The surface covered by this antibody Fv was a short helical stretch and its neighbouring loops, on a PBP domain-containing protein from Verrucomicrobiota. Every structure and effect that follows was computed, and none was confirmed by experiment.

The target sequence was: MSTASAAPVLIGNSSLDGVSLSDSDIQAVLLGKNVSLGGKRVVIVVAKASDGQEAFLKSKIGKTGSQFNNHWRKLFMTGGGVAPTQVAAESDVVSVVAATSGAIGIVDDSLVGGLPVVGK

The starting antibody was: VH: QVQLQQSGAELVRPGASVTLSCKASGYDFTKLVIHWVKQTPVHGLEWIGTIFTFDDEIAYNQKFKGKAILTAGKSSSTAYMELRSLTSEDSAVYYCTGRDFGRAYWGQGTLVTVSA VL: DVVMTQTPLSLPVSLGDQASISCRSSQSLLGSNGTDGLHWYLQKPGQSPNLLIYKASNRASGVPDRFSGSGSGTDFTLKISRVEAEDLGVYFCSQILKRTLTFGGGTKLEIK

This is the structural model for those sequences.
Amino acid sequence: MSTASAAPVLIGNSSLDGVSLSDSDIQAVLLGKNVSLGGKRVVIVVAKASDGQEAFLKSKIGKTGSQFNNHWRKLFMTGGGVAPTQVAAESDVVSVVAATSGAIGIVDDSLVGGLPVVGK
Amino acid sequence: QVQLQQSGAELVRPGASVTLSCKASGYDFTKLVIHWVKQTPVHGLEWIGTIFTFDDEIAYNQKFKGKAILTAGKSSSTAYMELRSLTSEDSAVYYCTGRDFGRAYWGQGTLVTVSA
Amino acid sequence: DVVMTQTPLSLPVSLGDQASISCRSSQSLLGSNGTDGLHWYLQKPGQSPNLLIYKASNRASGVPDRFSGSGSGTDFTLKISRVEAEDLGVYFCSQILKRTLTFGGGTKLEIK
Repeated sequence: MSTASAAPVLIGNSSLDGVSLSDSDIQAVLLGKNVSLGGKRVVIVVAKASDGQEAFLKSKIGKTGSQFNNHWRKLFMTGGGVAPTQVAAESDVVSVVAATSGAIGIVDDSLVGGLPVVGK
Repeated sequence: QVQLQQSGAELVRPGASVTLSCKASGYDFTKLVIHWVKQTPVHGLEWIGTIFTFDDEIAYNQKFKGKAILTAGKSSSTAYMELRSLTSEDSAVYYCTGRDFGRAYWGQGTLVTVSA
Repeated sequence: DVVMTQTPLSLPVSLGDQASISCRSSQSLLGSNGTDGLHWYLQKPGQSPNLLIYKASNRASGVPDRFSGSGSGTDFTLKISRVEAEDLGVYFCSQILKRTLTFGGGTKLEIK
């Protein structure tokens, strides 16, 4: 059994320690309906390509990565948010989330390190 | 390299219609939000409308409803704007501009001259 | 609708000067999600406009550090720390609120 196919999680910056999101909270945050989390402005960090991220998005919000990006393009162009920060790989997601107050990102659970897991 | 290539200058009579085109190359057309903008010396830059290429939703400036009709051909990577019932007030340079988050691309502009 | 007012209309400078351009909106551009839908463009002579700053303070790709945007709500400022010859042209602010895009009247940055 491959752990890579089954284990994407939503990690957060250490400023979000103790935060635990329901599925509806995860949807609201990822779709820009909630912009604050634990008293911090949410910063969404996404990898350009990640199978785990694709699976997580499909499971939680019913969108492909392409549909997720199109949702944010429309929201961004109509004044509705700060676009997700795009990075090259999941390891870059970890780095940016670790460095950015209020940041969240989707990574395989093997990459979490010491960062809070705020959603599954 | 990304380009928005607009159709050539138009000289048209009052009361006629004209269709301007804006072809995208070097970028995925369906990732662009396309705005159309009118420029005159008197009014500066005026937004006409927007087409969201990925779902064909359109938003118009109320001032240009009925004057402008926006469409897009995804397979041809081309946005279109029809200007109807032309008057001398419609003489301008018209731009298409494409946005993808922090990137913006502008066409070279199309001069439309309405001559009585 | 939203009215965008730019000042000054003309800004004569010497090369190397700091320049400051104001954009005032008739309505708050601060969205419920905490971002401002205010953008800055430069149109150089004979060219199409080019994006400089988006969402009030974010430099577009390839825009030098000497350009900075600030402000929130109704009052916004574009600053150029040291004007270079390539910076000359007309600067426009623009806004998007509820799918409406509006431009300011422009500020011409020119040599004294």

Numbering ran sequentially along each chain. I will mark antibody residues VH or VL, so any unmarked residue is the target's. The helix presented two positive charges, Arg73 and Lys74, beside the hydrophobic Phe76 and Met77. VH met the charges with acidic and aromatic side chains, while CDR-L1 lay against the loops around Val35 and Gly80. Each step was compared with the incumbent, the best design up to that point.

We began with VL S32K, and predicted binding moved sharply upward, making this the incumbent. The serine, in CDR-L1, had only grazed Val35, and the lysine grazed both Val35 and Lys33. Elsewhere, VL Arg99 no longer sat near the like charge of Lys74. That may have eased some repulsion, but such small changes did not explain so large a gain.

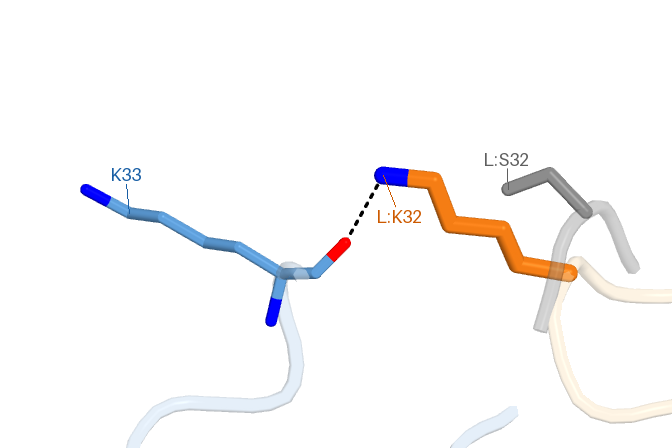
VL S32K is shown near Lys33, with the old side chain gray, the new one orange and target residues blue, as in all the close-ups. Each close-up shows one of several predicted models, with close polar atoms joined by dashes; a bond that most other predictions lack is treated as absent in the text.

VH F54T, compared with the incumbent, was predicted to reduce affinity greatly. The phenylalanine in CDR-H2 had rested against Asn70, Arg73 and Lys74, and with threonine no reliable pose emerged. Arginine and lysine have long hydrocarbon stems that a ring can cover, and threonine was probably too small to do so.

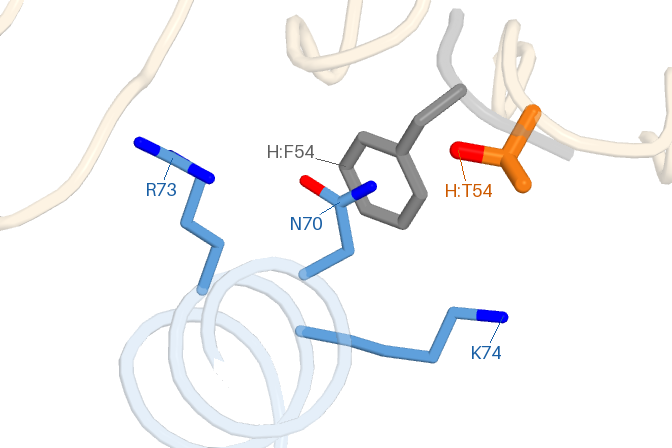
VH F54T is laid onto the earlier design's pose, beside Asn70, Arg73 and Lys74.

With VL K98N, the complex was expected to form about as readily, so the incumbent stayed. This CDR-L3 lysine had no consistent contact, and asparagine only brushed Thr78. VL Arg99 also returned to the vicinity of Lys74 without evident cost, which cast doubt on repulsion as the explanation for the first step.

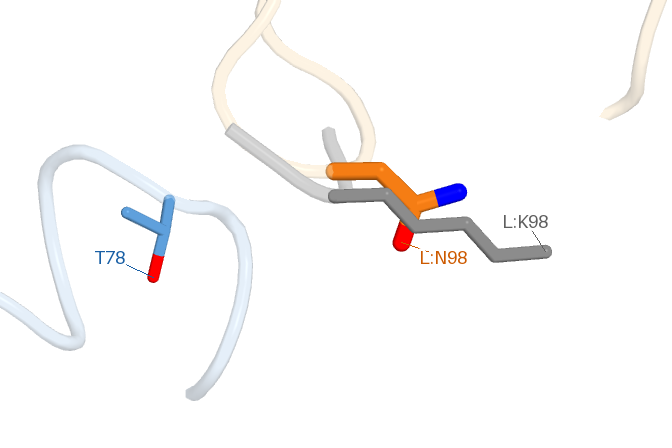
VL K98N is shown with Thr78.

Introduced into CDR-H3, VH F101Y gave a lower predicted affinity. Phenylalanine had nestled among Trp72, Arg73, Phe76 and Ala83, whereas tyrosine kept only Phe76 and Ala83. The added hydroxyl presumably fitted poorly in this largely nonpolar niche and shifted the ring.

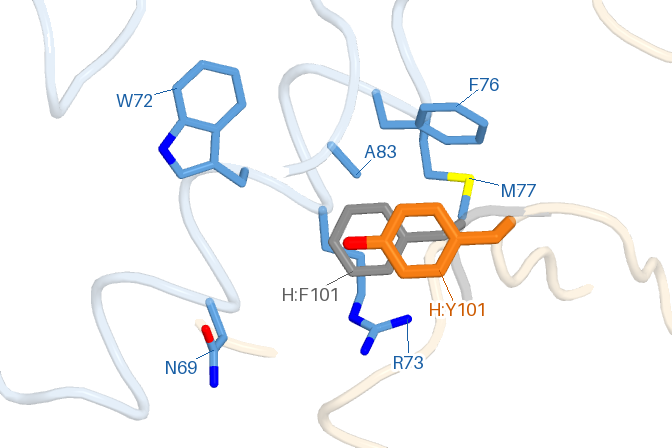
VH F101Y is shown among Asn69, Trp72, Arg73, Phe76, Met77 and Ala83.

For VH E57Y, computed binding showed essentially no change, and the substitution was not kept. The CDR-H2 glutamate had formed a salt bridge with Lys74, while tyrosine leaned on Arg73. New packing may have offset the lost charge pair, although the antibody also sat differently, which blurred the comparison.

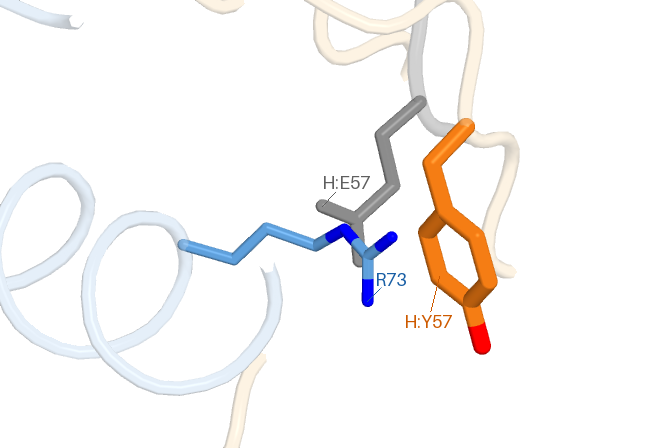
VH E57Y is shown near Arg73, with the old binder laid onto the new pose.

VH G102F together with VL L97P was predicted to weaken binding severely. The CDR-H3 glycine had lightly touched Phe76, and the CDR-L3 leucine Thr78, but the variant could not be placed with confidence. A bulky ring might have crowded one loop, or proline distorted the other; the pairing left this unresolved.

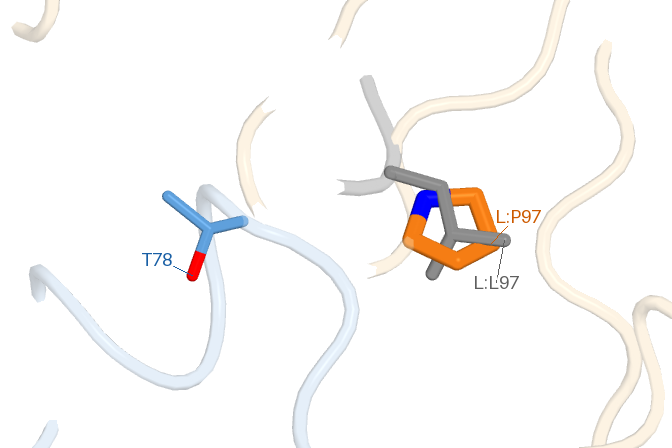
VL L97P is shown with Thr78.

When the antibody took VH E57P and VL T35I, the modelled complex formed far less readily. The glutamate had paired with Lys74 and the CDR-L1 threonine had lain against Val82, and now there was no dependable pose. Since tyrosine had been tolerated at VH 57, losing the charge alone seemed an insufficient cause. Proline's rigid backbone and the isoleucine both remained suspects.

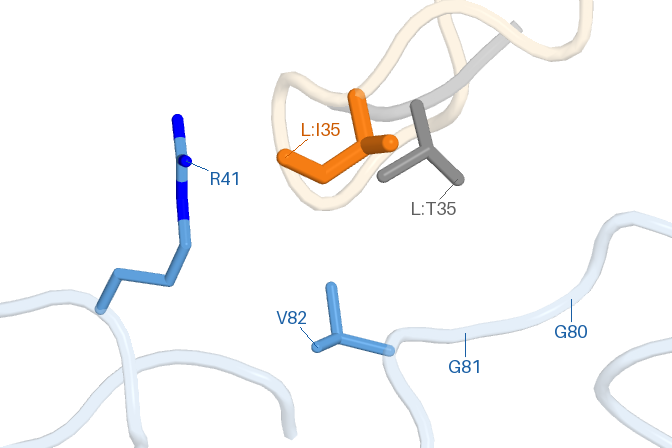
VL T35I is shown with Arg41, Gly80, Gly81 and Val82.

VH R99K with VH D100N left predicted affinity badly compromised. In CDR-H3, the arginine had packed against Met77 and the aspartate had made a salt bridge with Arg73. Neither replacement kept a stable contact, and the pose changed. Both substitutions look conservative, yet asparagine has no charge and lysine lacks arginine's flat guanidinium group, so either could have mattered.

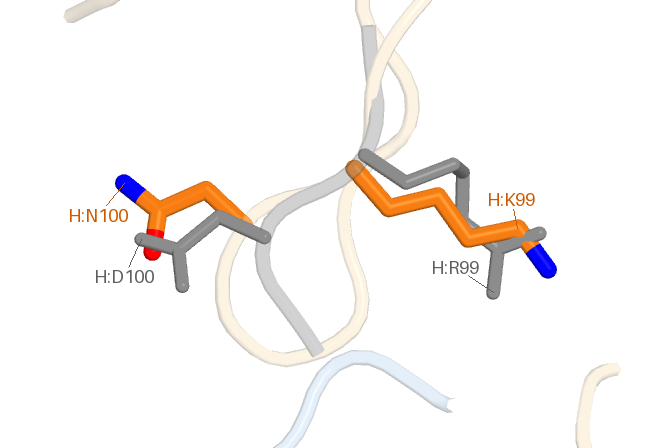
VH R99K and VH D100N are shown with the old binder laid onto the new pose and no target residue close enough to draw.

Next came VL N33G, which moved predicted binding upward and joined VL S32K in the incumbent. The CDR-L1 asparagine had pressed against Val35, Gly81 and Val82, while glycine merely skimmed Val35, Arg41 and Val82, and VL Arg99 again approached Lys74. Lighter contact could hardly explain a gain by itself. Perhaps glycine's flexibility let the loop settle more comfortably.

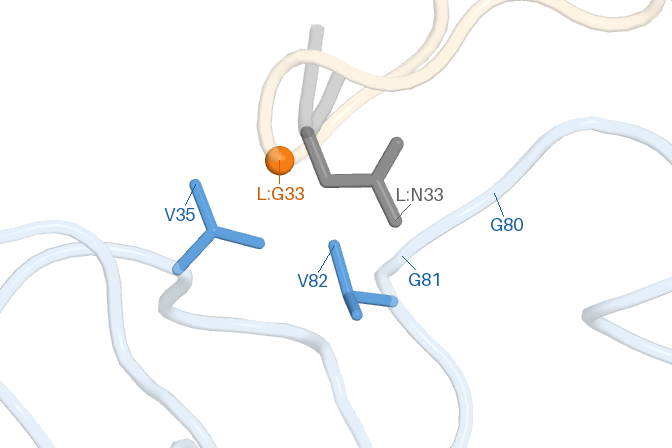
VL N33G is shown with Val35, Gly80, Gly81 and Val82.

At the same position, VL G33P was predicted to cut affinity sharply. Proline brushed Gly79 and Gly80 in place of glycine's partners. VL Lys32 lost its packing on Val35 and VL Tyr54 its packing on Phe76, although VH Phe52 gained Met77 and VL Arg99 left Lys74. Glycine ahead of asparagine, with proline far behind, suggested that backbone freedom mattered here.

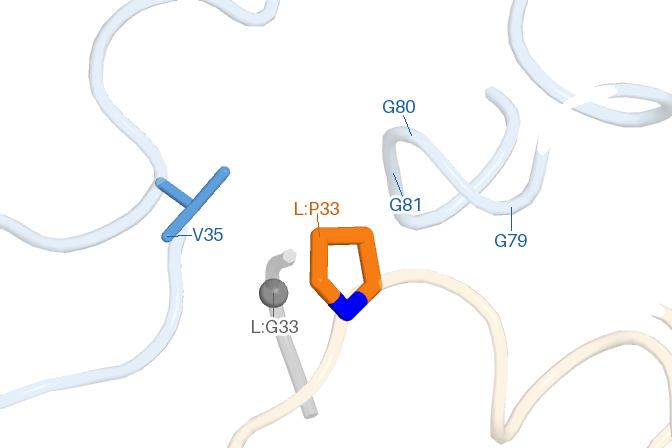
VL G33P is shown with Val35, Gly79, Gly80 and Gly81.

With VH E57A and VL K32L, the complex was expected to form much less readily. In the incumbent, the glutamate paired with Lys74, and the lysine by now packed on Val35 and hydrogen-bonded to the backbone of Lys33. The variant yielded no trustworthy pose. Neither alanine nor leucine could supply those polar side-chain interactions, but their separate costs were unknown.

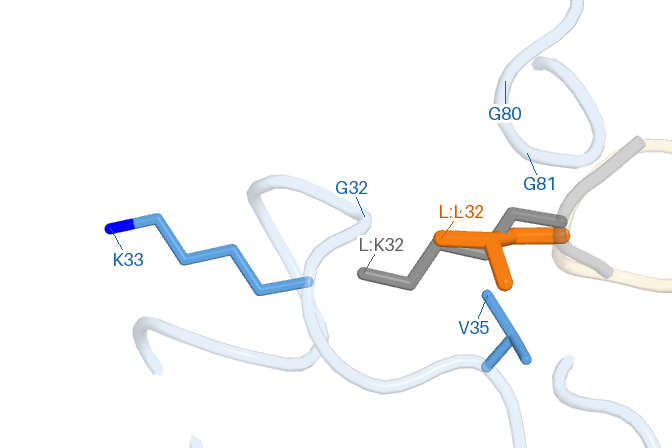
VL K32L is laid onto the earlier design's pose, beside Gly32, Lys33, Val35, Gly80 and Gly81.

Introduced into CDR-L3, VL I96W gave a far lower predicted affinity. Isoleucine had packed on Met77, and tryptophan reached both Met77 and Thr78. Around it, VH Phe101 traded Trp72 for Met77, VH Arg99 lost Met77, and VH Lys31 no longer had its charge near Arg73. The large ring apparently won its own contact by unsettling the heavy chain's fit.

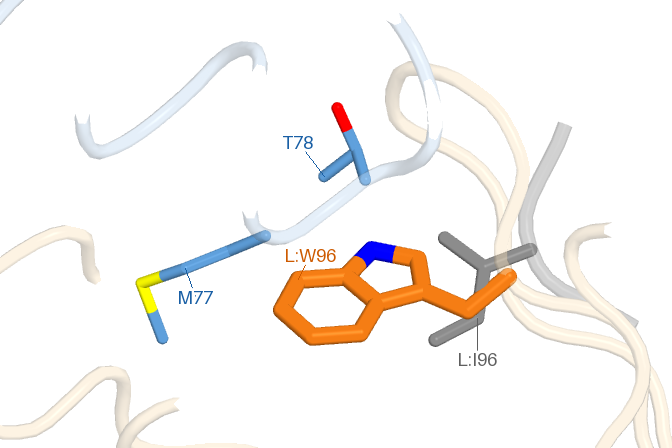
VL I96W is shown with Met77 and Thr78, with the old binder laid onto the new pose.

For VH F54W together with VL G37N, predicted binding rose, and both entered the incumbent. Tryptophan covered Asn70, Arg73 and Lys74, as phenylalanine had. In CDR-L1, where glycine had no lasting contact, asparagine lightly met Met77, Thr78 and Gly79. VL Lys32 also gained packing on Gly80 and a backbone-to-backbone hydrogen bond with Gly79. A broader ring or a better-seated loop could have helped, and neither substitution was tested alone.

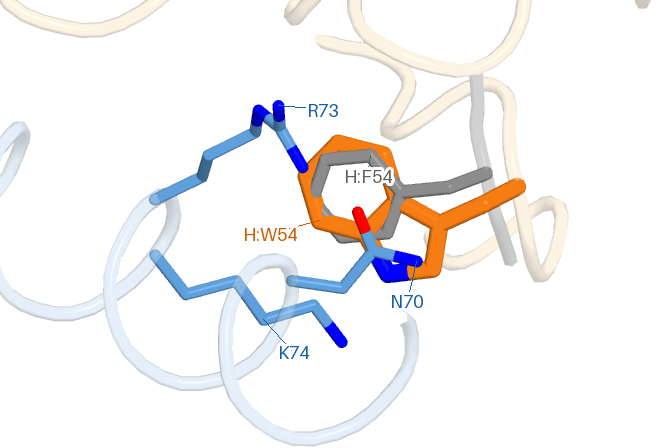
VH F54W is shown against Asn70, Arg73 and Lys74.

VL I96T was predicted to leave affinity about where it was, and the incumbent stood. Isoleucine's packing on Met77 gave way to glancing contact with Met77 and Thr78. Set beside the tryptophan result, this suggested that avoiding excess bulk mattered more here than close hydrophobic contact.

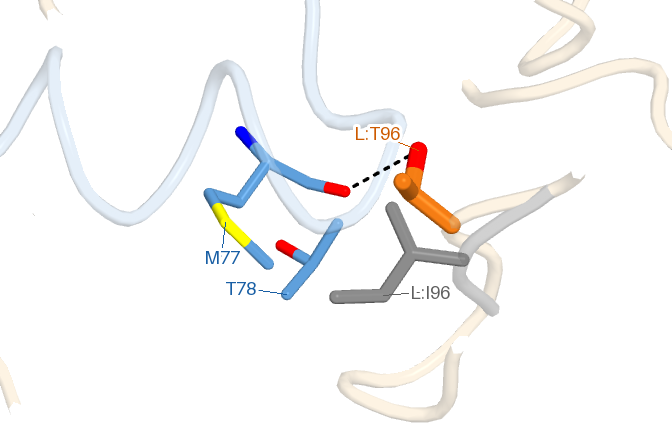
VL I96T is shown with Met77 and Thr78.

When CDR-H1 took VH K31G, the modelled complex formed far less readily. The lysine had packed against Arg73 despite their like charges, and its backbone had hydrogen-bonded to that residue. Glycine kept only the hydrogen bond. New bonds from VH Tyr27 to Arg73, and between the backbones of VL Lys32 and Gly81, did not compensate. The lysine's packing, or its steadying of the loop, probably outweighed any repulsion.

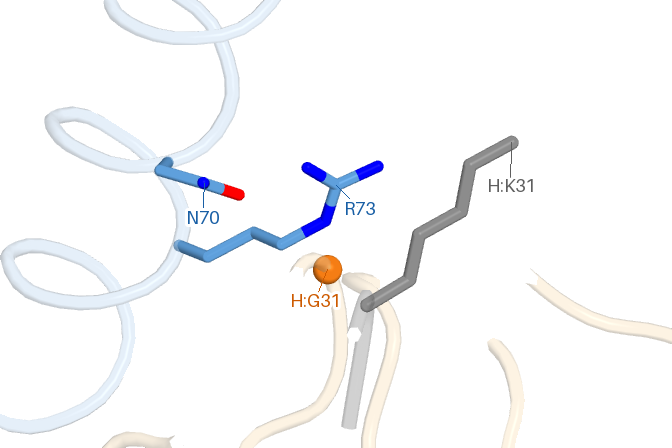
VH K31G is shown with Asn70 and Arg73.

VH H35V with VH F52R gave a severely reduced predicted affinity. The CDR-H1 histidine had rested on Met77 and the CDR-H2 phenylalanine on Lys74, and without them no convincing pose was found. Arginine would have brought positive charge toward Lys74, and valine might have fallen short of Met77, but the two effects could not be separated.

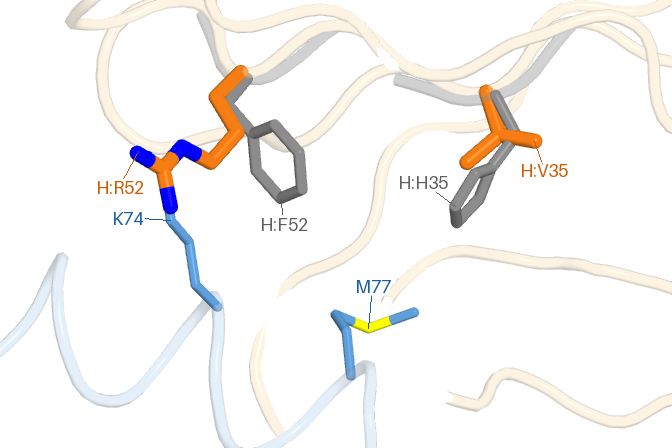
VH F52R and VH H35V are laid onto the earlier design's pose, beside Lys74 and Met77.

With VH F101M, predicted binding went steeply downward. Like tyrosine, methionine kept Phe76 and Ala83 but lost Trp72 and Arg73. The salt bridge from VH Asp100 to Arg73 disappeared too, while VH Phe52 picked up Thr78. Since neither another aromatic nor a flexible hydrophobic chain served, the niche seemed to need phenylalanine's particular shape.

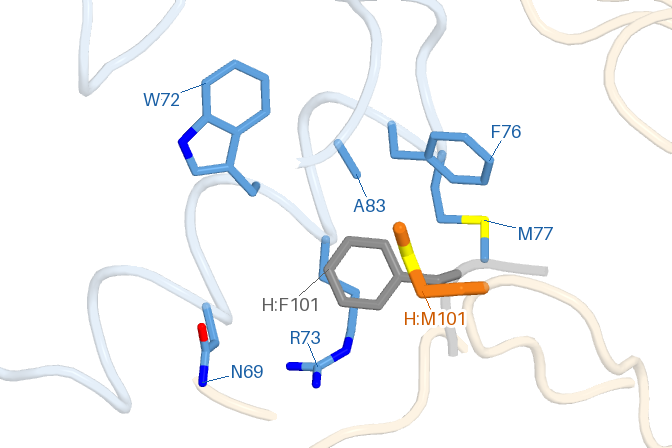
VH F101M is shown among Asn69, Trp72, Arg73, Phe76, Met77 and Ala83.

The best design overall thus carried VH F54W with VL S32K, N33G and G37N. It was predicted to bind far better than the starting antibody, although confidence in its interface was only moderate.

Its sequence was: VH: QVQLQQSGAELVRPGASVTLSCKASGYDFTKLVIHWVKQTPVHGLEWIGTIFTWDDEIAYNQKFKGKAILTAGKSSSTAYMELRSLTSEDSAVYYCTGRDFGRAYWGQGTLVTVSA VL: DVVMTQTPLSLPVSLGDQASISCRSSQSLLGKGGTDNLHWYLQKPGQSPNLLIYKASNRASGVPDRFSGSGSGTDFTLKISRVEAEDLGVYFCSQILKRTLTFGGGTKLEIK

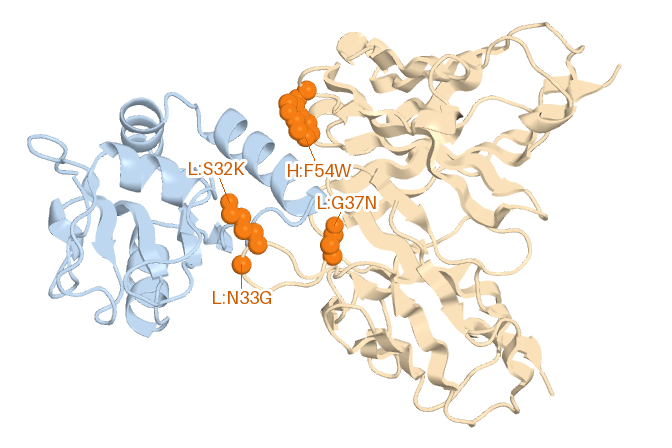
The whole final complex is shown with the target pale blue, the binder pale orange and the side chains that differ from the start as orange spheres.

So what did this target want? On the helix, the predictions favored covering the stems of Arg73 and Lys74, with a large aromatic at VH 54 and the lysine retained at VH 31, and filling the niche by Trp72 and Phe76 with phenylalanine at VH 101. The best model also paired VH Asp100 with Arg73 and VH Asp55 and Glu57 with Lys74, and set VH Phe52 and His35 against Lys74 and Met77. These positions were less cleanly tested, and VH 57 accepted tyrosine.

Along the target's loops, the predictions favored lysine at VL 32, able to reach the backbone of Gly32 and Lys33, and a flexible glycine at VL 33, with asparagine at VL 37 as a possible help. Beside Met77, they favored a modest side chain at VL 96. They argued against tryptophan there, proline at VL 33, tyrosine or methionine at VH 101, and shrinking the side chains that lay across Arg73.